A methionine sat on a loop of our target, between a short strand and a helix, offering its flexible, nonpolar side chain to an approaching partner. The target was a zinc-binding protein from Candidatus Firestonebacteria, or possibly one domain of it, and the binder was a miniprotein of 66 residues. Every structure and binding effect you'll hear about was computed rather than measured, and could be mistaken.

Here was the target: MADCGCGGSCKEKVLFACSGAADVGELSDKVARKLRKDGFGKMSCLIGIGAKLDSFLQTAKNSNTIVIDGCSVNCGKKAVEAAGIAANIITLTEMGMEKGKTPVNDELVNKTAESIKKSFE

And here was the starting binder: SYPVIDRLLEHYDDAERLVAGFKRQVKIMLGMGVITPEEAAAMAREFERRARRQAAERGQPFPGMN

This is the structural model for those sequences.
Amino acid sequence: MADCGCGGSCKEKVLFACSGAADVGELSDKVARKLRKDGFGKMSCLIGIGAKLDSFLQTAKNSNTIVIDGCSVNCGKKAVEAAGIAANIITLTEMGMEKGKTPVNDELVNKTAESIKKSFE
Amino acid sequence: SYPVIDRLLEHYDDAERLVAGFKRQVKIMLGMGVITPEEAAAMAREFERRARRQAAERGQPFPGMN
Repeated sequence: MADCGCGGSCKEKVLFACSGAADVGELSDKVARKLRKDGFGKMSCLIGIGAKLDSFLQTAKNSNTIVIDGCSVNCGKKAVEAAGIAANIITLTEMGMEKGKTPVNDELVNKTAESIKKSFE
Repeated sequence: SYPVIDRLLEHYDDAERLVAGFKRQVKIMLGMGVITPEEAAAMAREFERRARRQAAERGQPFPGMN
């Protein structure tokens, strides 16, 4: 079924990354930026959701929102839940990555981004 | 036990979004090479069992896995 089956129009994808300090946080940021560069979606700032800034909240509520968290702390997930935003949550440590032991390189960024794109087909 | 199943069940209160989320998760894990097709099938059986029970407890119809 195509993404456009929901009432005749498709919402744009908006990406939030935790962009945390750990290696998996760095990976979340780079994967989100790769997805944006590939035209998969627009990227917005998670801190805008956390700070409860209205324009960020409204964009997320009106979009197909995707959150990429680096680890199971799930800061991004918690931020959108606290704001009542329906979102698709991707947590990198649930995909075989381990905090503190994840070499952030172009190969991993590209592979992760491709797997995420395919999962939305 | 699969902790990702716990997270999915906790996050979604709509059975259709829950099943879609699980399918997406499995596709990512397969594409990343972290599970085999056999492991994906085992995850799917456990997920379906738990998701059906949750839907029944909530009085919701279950949309199926396919």

That methionine was the target's Met95. The binder's second helix lay against it, while its first helix met the target's Lys77, Glu81 and Glu94. Each variant was built on the best design so far, which I'll call the template.

We began with Gln25Asn and Gly31Asn, both in the binder's second helix. Gln25 had hydrogen-bonded to the backbone of the target's Glu94, and Gly31 had only grazed Lys111 and Ser115. Together they were expected to improve binding greatly, and this became the template. Asn25 bonded to the backbone of Ile89 and rested on Met95, while Asn31 bonded to the backbone of Ser115. Short amides may have suited these backbone sites, though neither mutation could take sole credit.

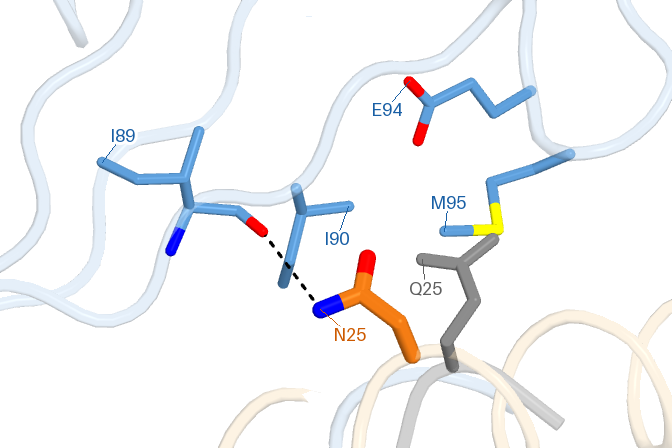
Gln25Asn near the target's Ile89, Glu94 and Met95, with the old side chain gray, the new one orange and target residues blue. These views use one predicted model apiece and draw its polar contacts as dashes; the description keeps to bonds found in a majority of the models.

Next came His11Leu, in the first helix. The histidine had hydrogen-bonded to the target's Glu81 and the backbone of Ala87. My read was a probable loss in affinity. Leucine leaned on Lys77 and Ile89 but made neither bond, suggesting that nonpolar contact was a poor substitute beside a carboxylate.

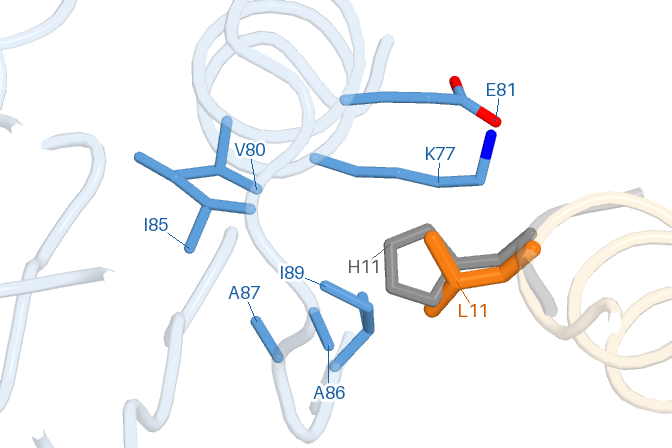
His11Leu near the target's Lys77, Glu81, Ala87 and Ile89.

Arg7Glu was paired with Arg17Phe. In the first helix, Arg7 had touched the target's Lys77 and Ile89 and formed a salt bridge with Glu94; in the second, Arg17 had touched Ala86. The prediction labelled the pair affinity-neutral, so the template stayed. Glu7 put a negative charge beside Glu94, and Phe17 found no lasting partner. The contacts didn't explain why that cost so little.

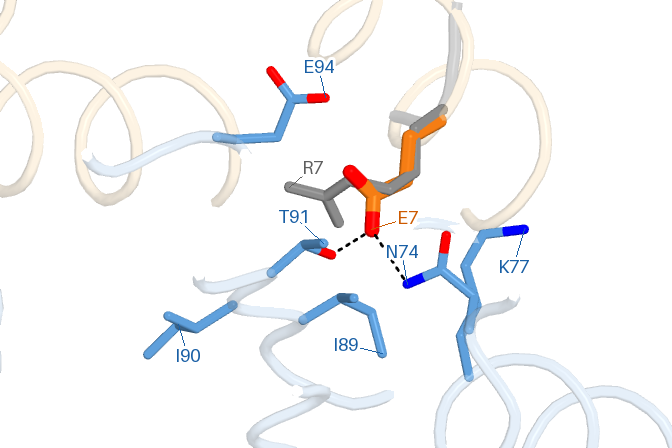
Arg7Glu near the target's Lys77, Ile89 and Glu94.

Then we had Ile28His with Met32Asn, in the second helix. Ile28 had nestled among the target's Ile90, Met95, Ser115, Ile116 and Ser119, and Met32 against Met97, Lys111, Thr112 and Ser115. With both mutations, binding was expected to fall far below the template's. No reliable bound arrangement emerged. Polar groups probably suited this largely nonpolar patch badly, but I couldn't divide the blame.

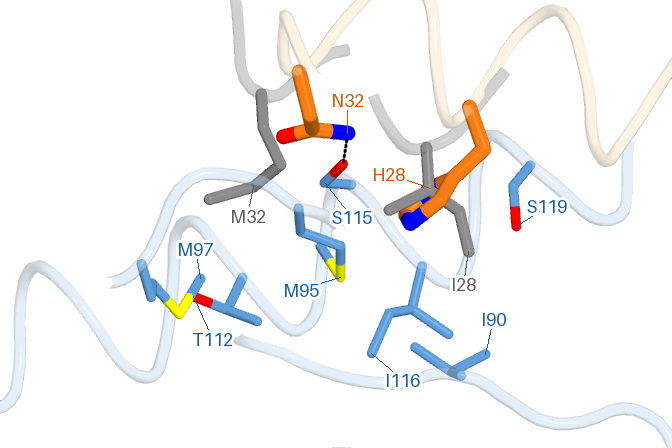
Ile28His and Met32Asn near the target's Ile90, Met95, Met97 and Ile116.

Met32Tyr changed only that methionine, which had lain along the target's helix at Lys111, Thr112 and Ser115. Checked computationally, it looked like a large downgrade. Tyrosine added hydrogen bonds to Thr112, but the binder's Asn31 lost its bond to the Ser115 backbone. The rigid ring may have displaced its neighbor.

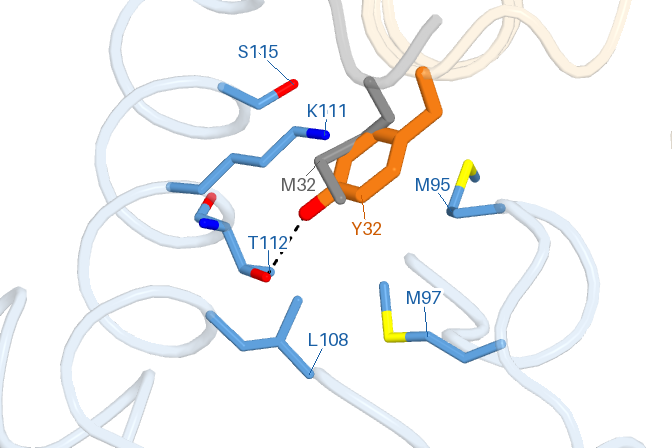
Met32Tyr near the target's Met95, Met97, Lys111 and Thr112.

Asn25Ser came with Val34Ile. Asn25 had held the target's Ile89 backbone, and Val34, in a binder loop, had covered Met95 and Gly96. Applied to the template, the pair was predicted to disfavor binding. Isoleucine kept valine's contacts, while serine lost the bond and only brushed Met95. I suspected serine was too short, though it wasn't tested alone.

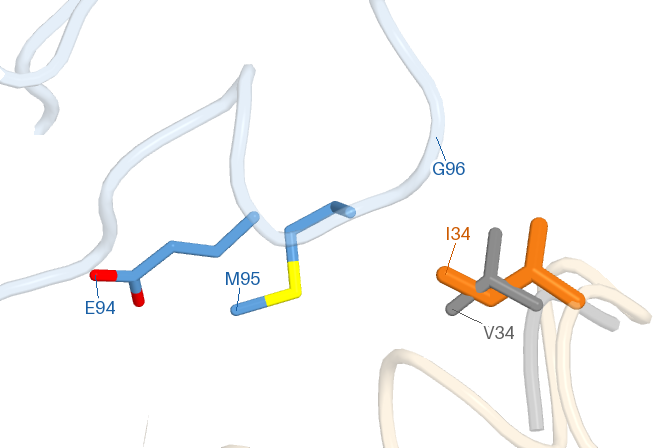
Val34Ile near the target's Glu94, Met95 and Gly96.

Arg17Met replaced a side chain that had touched just the target's Ala86. It was expected to leave binding about as it was, and wasn't kept. Methionine made the same contact, so the charge apparently mattered little.

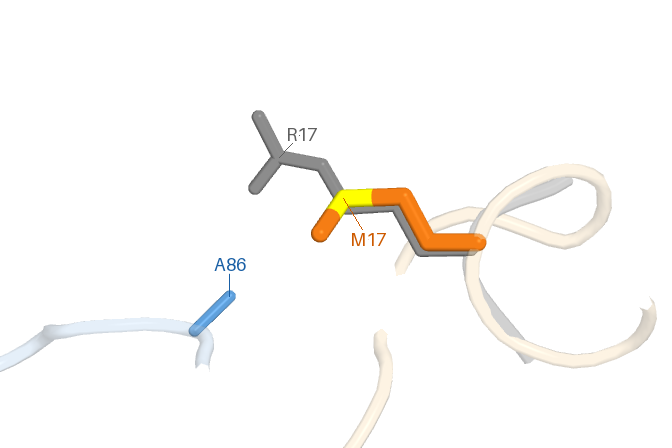
Arg17Met beside the target's Ala86.

Arg7Lys altered the residue that had bonded to the target's Ile89 backbone and paired with Glu94. I read the prediction as a gain in affinity, and this became the template. Lysine kept the salt bridge and the contacts with Lys77 and Ile89, and bonded to Thr91 instead. Its slimmer tip may simply have fitted better.

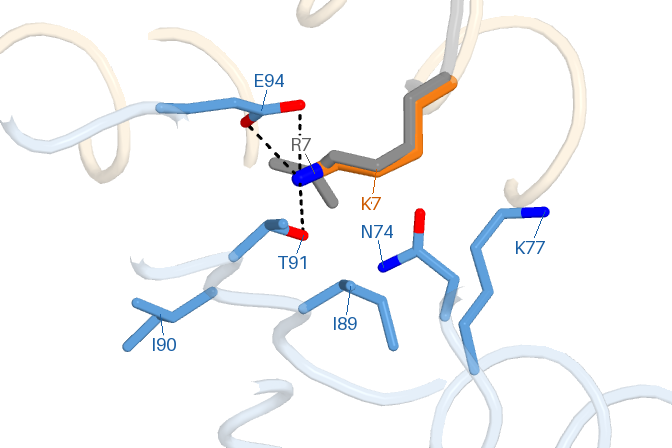
Arg7Lys near the target's Lys77, Ile89, Thr91 and Glu94.

Lys27Asn was in the second helix, where lysine had rested on the target's Ser119. The computed verdict was strongly affinity-reducing. The binder could no longer be placed with confidence. So modest a contact didn't explain that, although asparagine does favor helices less than lysine.

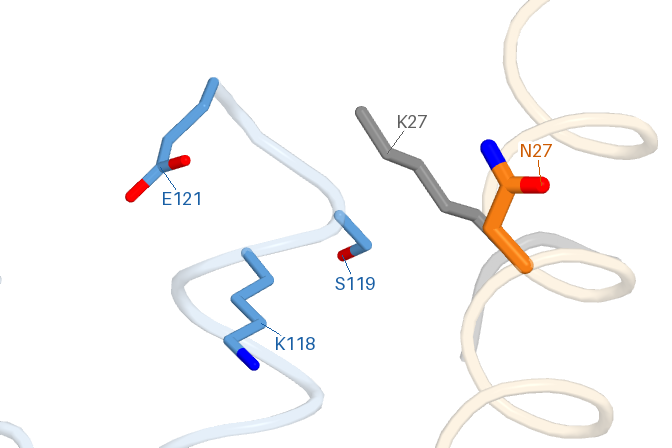
Lys27Asn near the target's Lys118, Ser119 and Glu121.

Lys7Met took away the amine that had engaged the target's Thr91 and Glu94. Binding was expected to stay level with the template, and lysine remained. Methionine lost both polar interactions but still lay against Lys77 and Ile89. That suggested a slender, flexible chain mattered more here than charge.

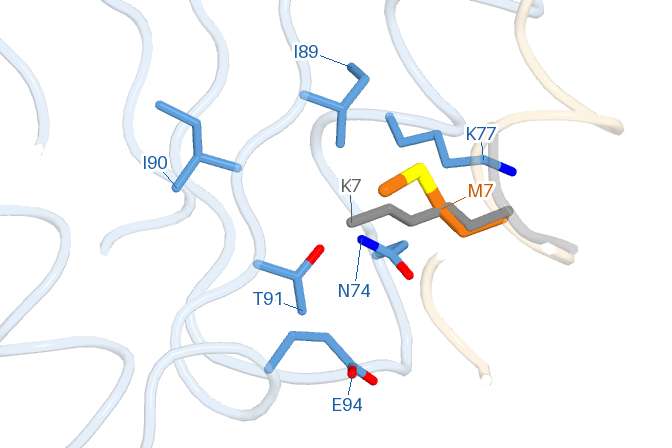
Lys7Met near the target's Lys77, Ile89, Thr91 and Glu94.

In the second helix we turned to Arg24Met. Arginine had hydrogen-bonded to the target's Asn88 and touched Ser119 and Phe120. In the modelling this looked like an upgrade, and it became the template. Methionine gave up the bond, kept contact with Asn88 and Phe120, and reached Ile90. A flexible, uncharged chain probably suited that isoleucine and phenylalanine better.

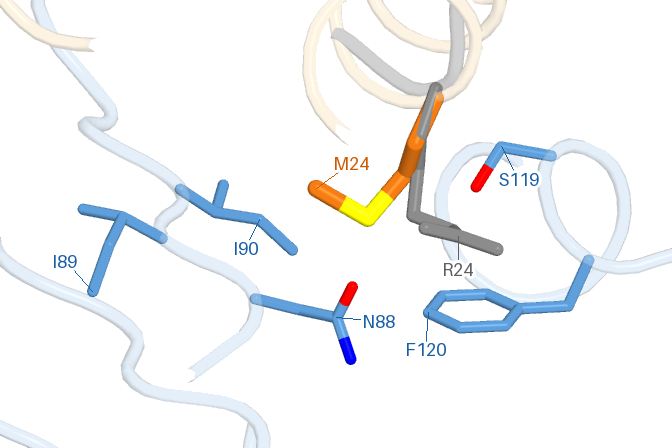
Arg24Met near the target's Asn88, Ile90, Ser119 and Phe120.

Tyr12Asn and Met24Tyr came together. Tyr12, in a binder loop, had touched the target's Ala86 and bonded to the Ala87 backbone, while Met24 had sat against Asn88, Ile90 and Phe120. The combination was predicted to work against binding. Asn12 had no stable contact, and Tyr24 traded Ile90 for Ser119. Either loss could have been responsible.

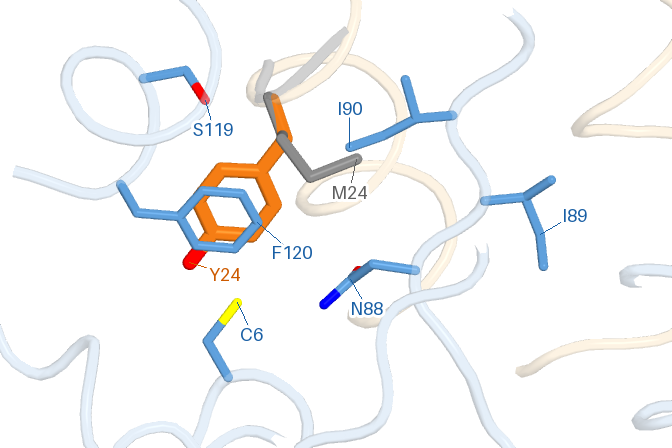
Met24Tyr near the target's Asn88, Ile90, Ser119 and Phe120.

His11Asn revisited the histidine bonded to the target's Glu81 and Ala87. It was expected to leave binding much the same, and the template stood. Asparagine lost Ala87 but kept the bond to Glu81. Since leucine had lost both, I inferred that Glu81 was the more important partner.

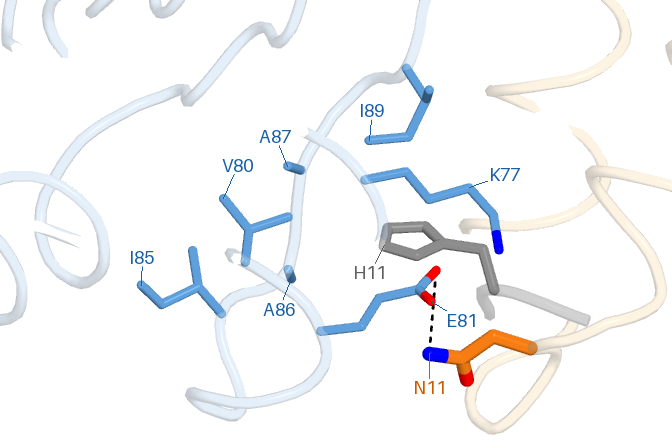
His11Asn near the target's Glu81, Ala87 and Ile89.

Tyr12Leu replaced the ring that had sat on the target's Ala86 and bonded to Ala87. My read was probably no real difference in affinity, so tyrosine stayed. Leucine kept only the Ala86 contact, implying that the hydrogen bond was dispensable.

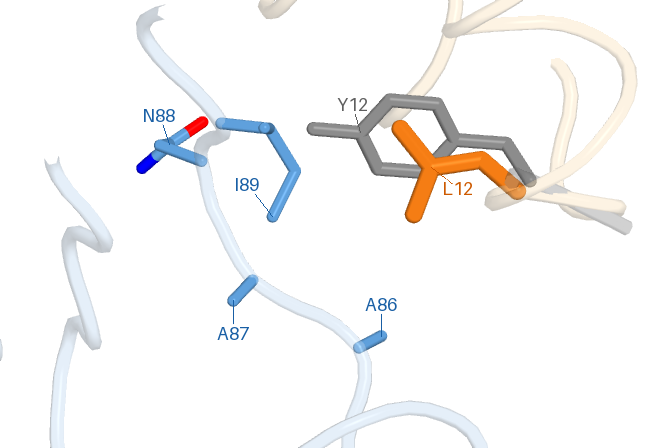
Tyr12Leu near the target's Ala86 and Ala87.

Lys7His returned to the lysine that had run past the target's Lys77 and Ile89 to Thr91 and Glu94. The prediction marked it affinity-reducing. Histidine still touched Lys77 and Ile89 and hydrogen-bonded to Glu94, without a salt bridge. Because uncharged methionine had been tolerated, I suspected the short, stiff ring rather than the lost charge.

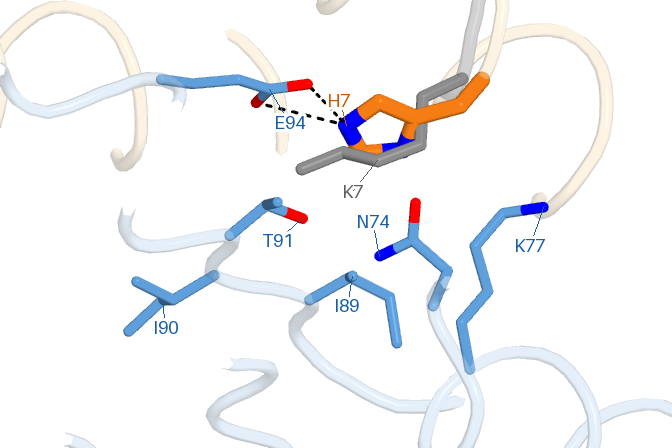
Lys7His near the target's Lys77, Ile89, Thr91 and Glu94.

Met32His changed the residue lying between the target's Met97 and its helix at Lys111, Thr112 and Ser115. Binding was expected to drop far below the template's. Histidine touched Met95, Lys111 and Thr112 but missed Met97 and Ser115, and the binder's Asn31 lost its hold on Ser115. As with tyrosine, a ring seemed unable to follow methionine's path.

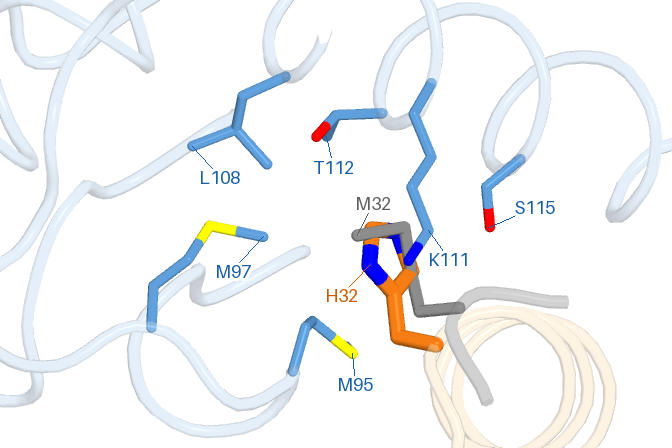
Met32His near the target's Met95, Met97, Lys111 and Ser115.

Lys27Glu was combined with Met32Asn. Lys27 had touched the target's Ser119, and Met32 had spanned Met97 and the neighboring helix. Computationally, this looked like a severe downgrade. Glu27 still touched Ser119, but Asn32 exchanged methionine's packing for a bond to the Met95 backbone, and the binder's Asn31 again let go. Lost packing was a plausible cause, though the charge reversal may have contributed.

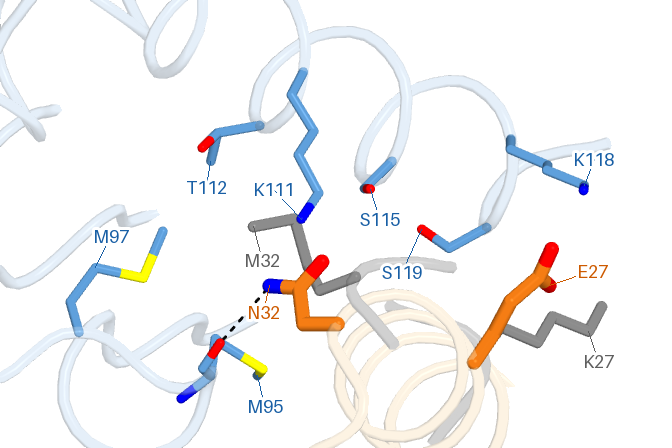
Met32Asn and Lys27Glu near the target's Met95, Met97, Ser115 and Ser119.

His11Gln came with Asn25Thr. His11 had bonded to the target's Glu81 and Ala87, and Asn25 to the Ile89 backbone. On the template, they were predicted to disfavor binding. Gln11 lay on Lys77 and Ile89 without those bonds, and Thr25 scarcely reached Met95. Being polar was apparently not enough, though the two effects couldn't be separated.

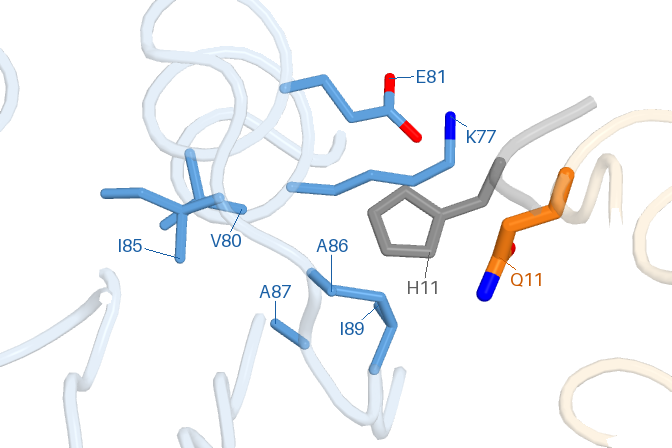
His11Gln near the target's Lys77, Glu81, Ala87 and Ile89.

Asn25Arg lengthened the side chain that had held the target's Ile89 backbone and rested on Met95. It was expected to weaken binding greatly. Arginine kept a bond to that backbone but left Met95, and the binder's Lys7 lost Lys77, Ile89 and Thr91. The larger side chain may have crowded it out.

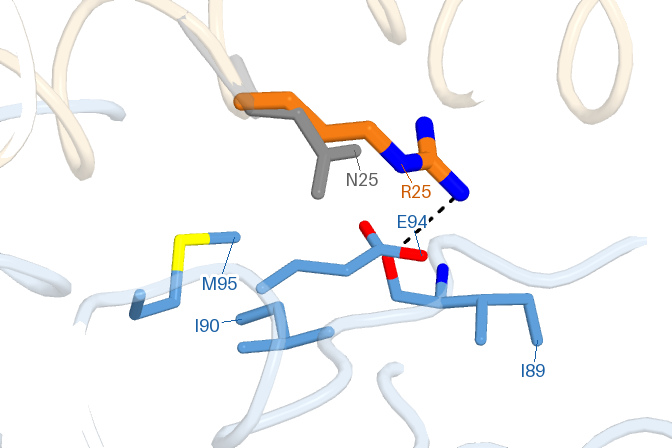
Asn25Arg near the target's Ile89, Glu94 and Met95.

The best design therefore carried Arg7Lys, Arg24Met, Gln25Asn and Gly31Asn. It was predicted to bind far better than the starting design, with a confidently modelled interface.

Here was its sequence: SYPVIDKLLEHYDDAERLVAGFKMNVKIMLNMGVITPEEAAAMAREFERRARRQAAERGQPFPGMN

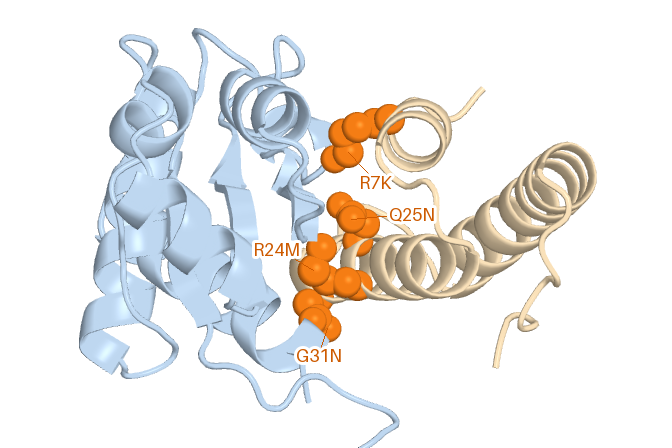
The final complex, with the target pale blue, the binder pale orange and the side chains that differ from the start as orange spheres.

So what did this target want? The predictions favored a nonpolar center on the binder's second helix: methionine at 24 against the target's Ile90 and Phe120, isoleucine at 28 against Ile90, Met95 and Ile116, and methionine at 32 between Met97 and the target's helix. Alongside, they favored asparagines at binder positions 25 and 31, bonded to the backbones of the target's Ile89 and Ser115, and lysine at 27, for reasons that remained unclear.

On the binder's first helix, they favored slender lysine or methionine at 7, and histidine or asparagine at 11 to bond with the target's Glu81. Binder positions 12 and 17 tolerated a nonpolar replacement. What the predictions warned against was a ring at 32, histidine at 7, leucine at 11, arginine at 25 and asparagine at 27, and, on the evidence of paired mutations, trading the nonpolar center for polar side chains.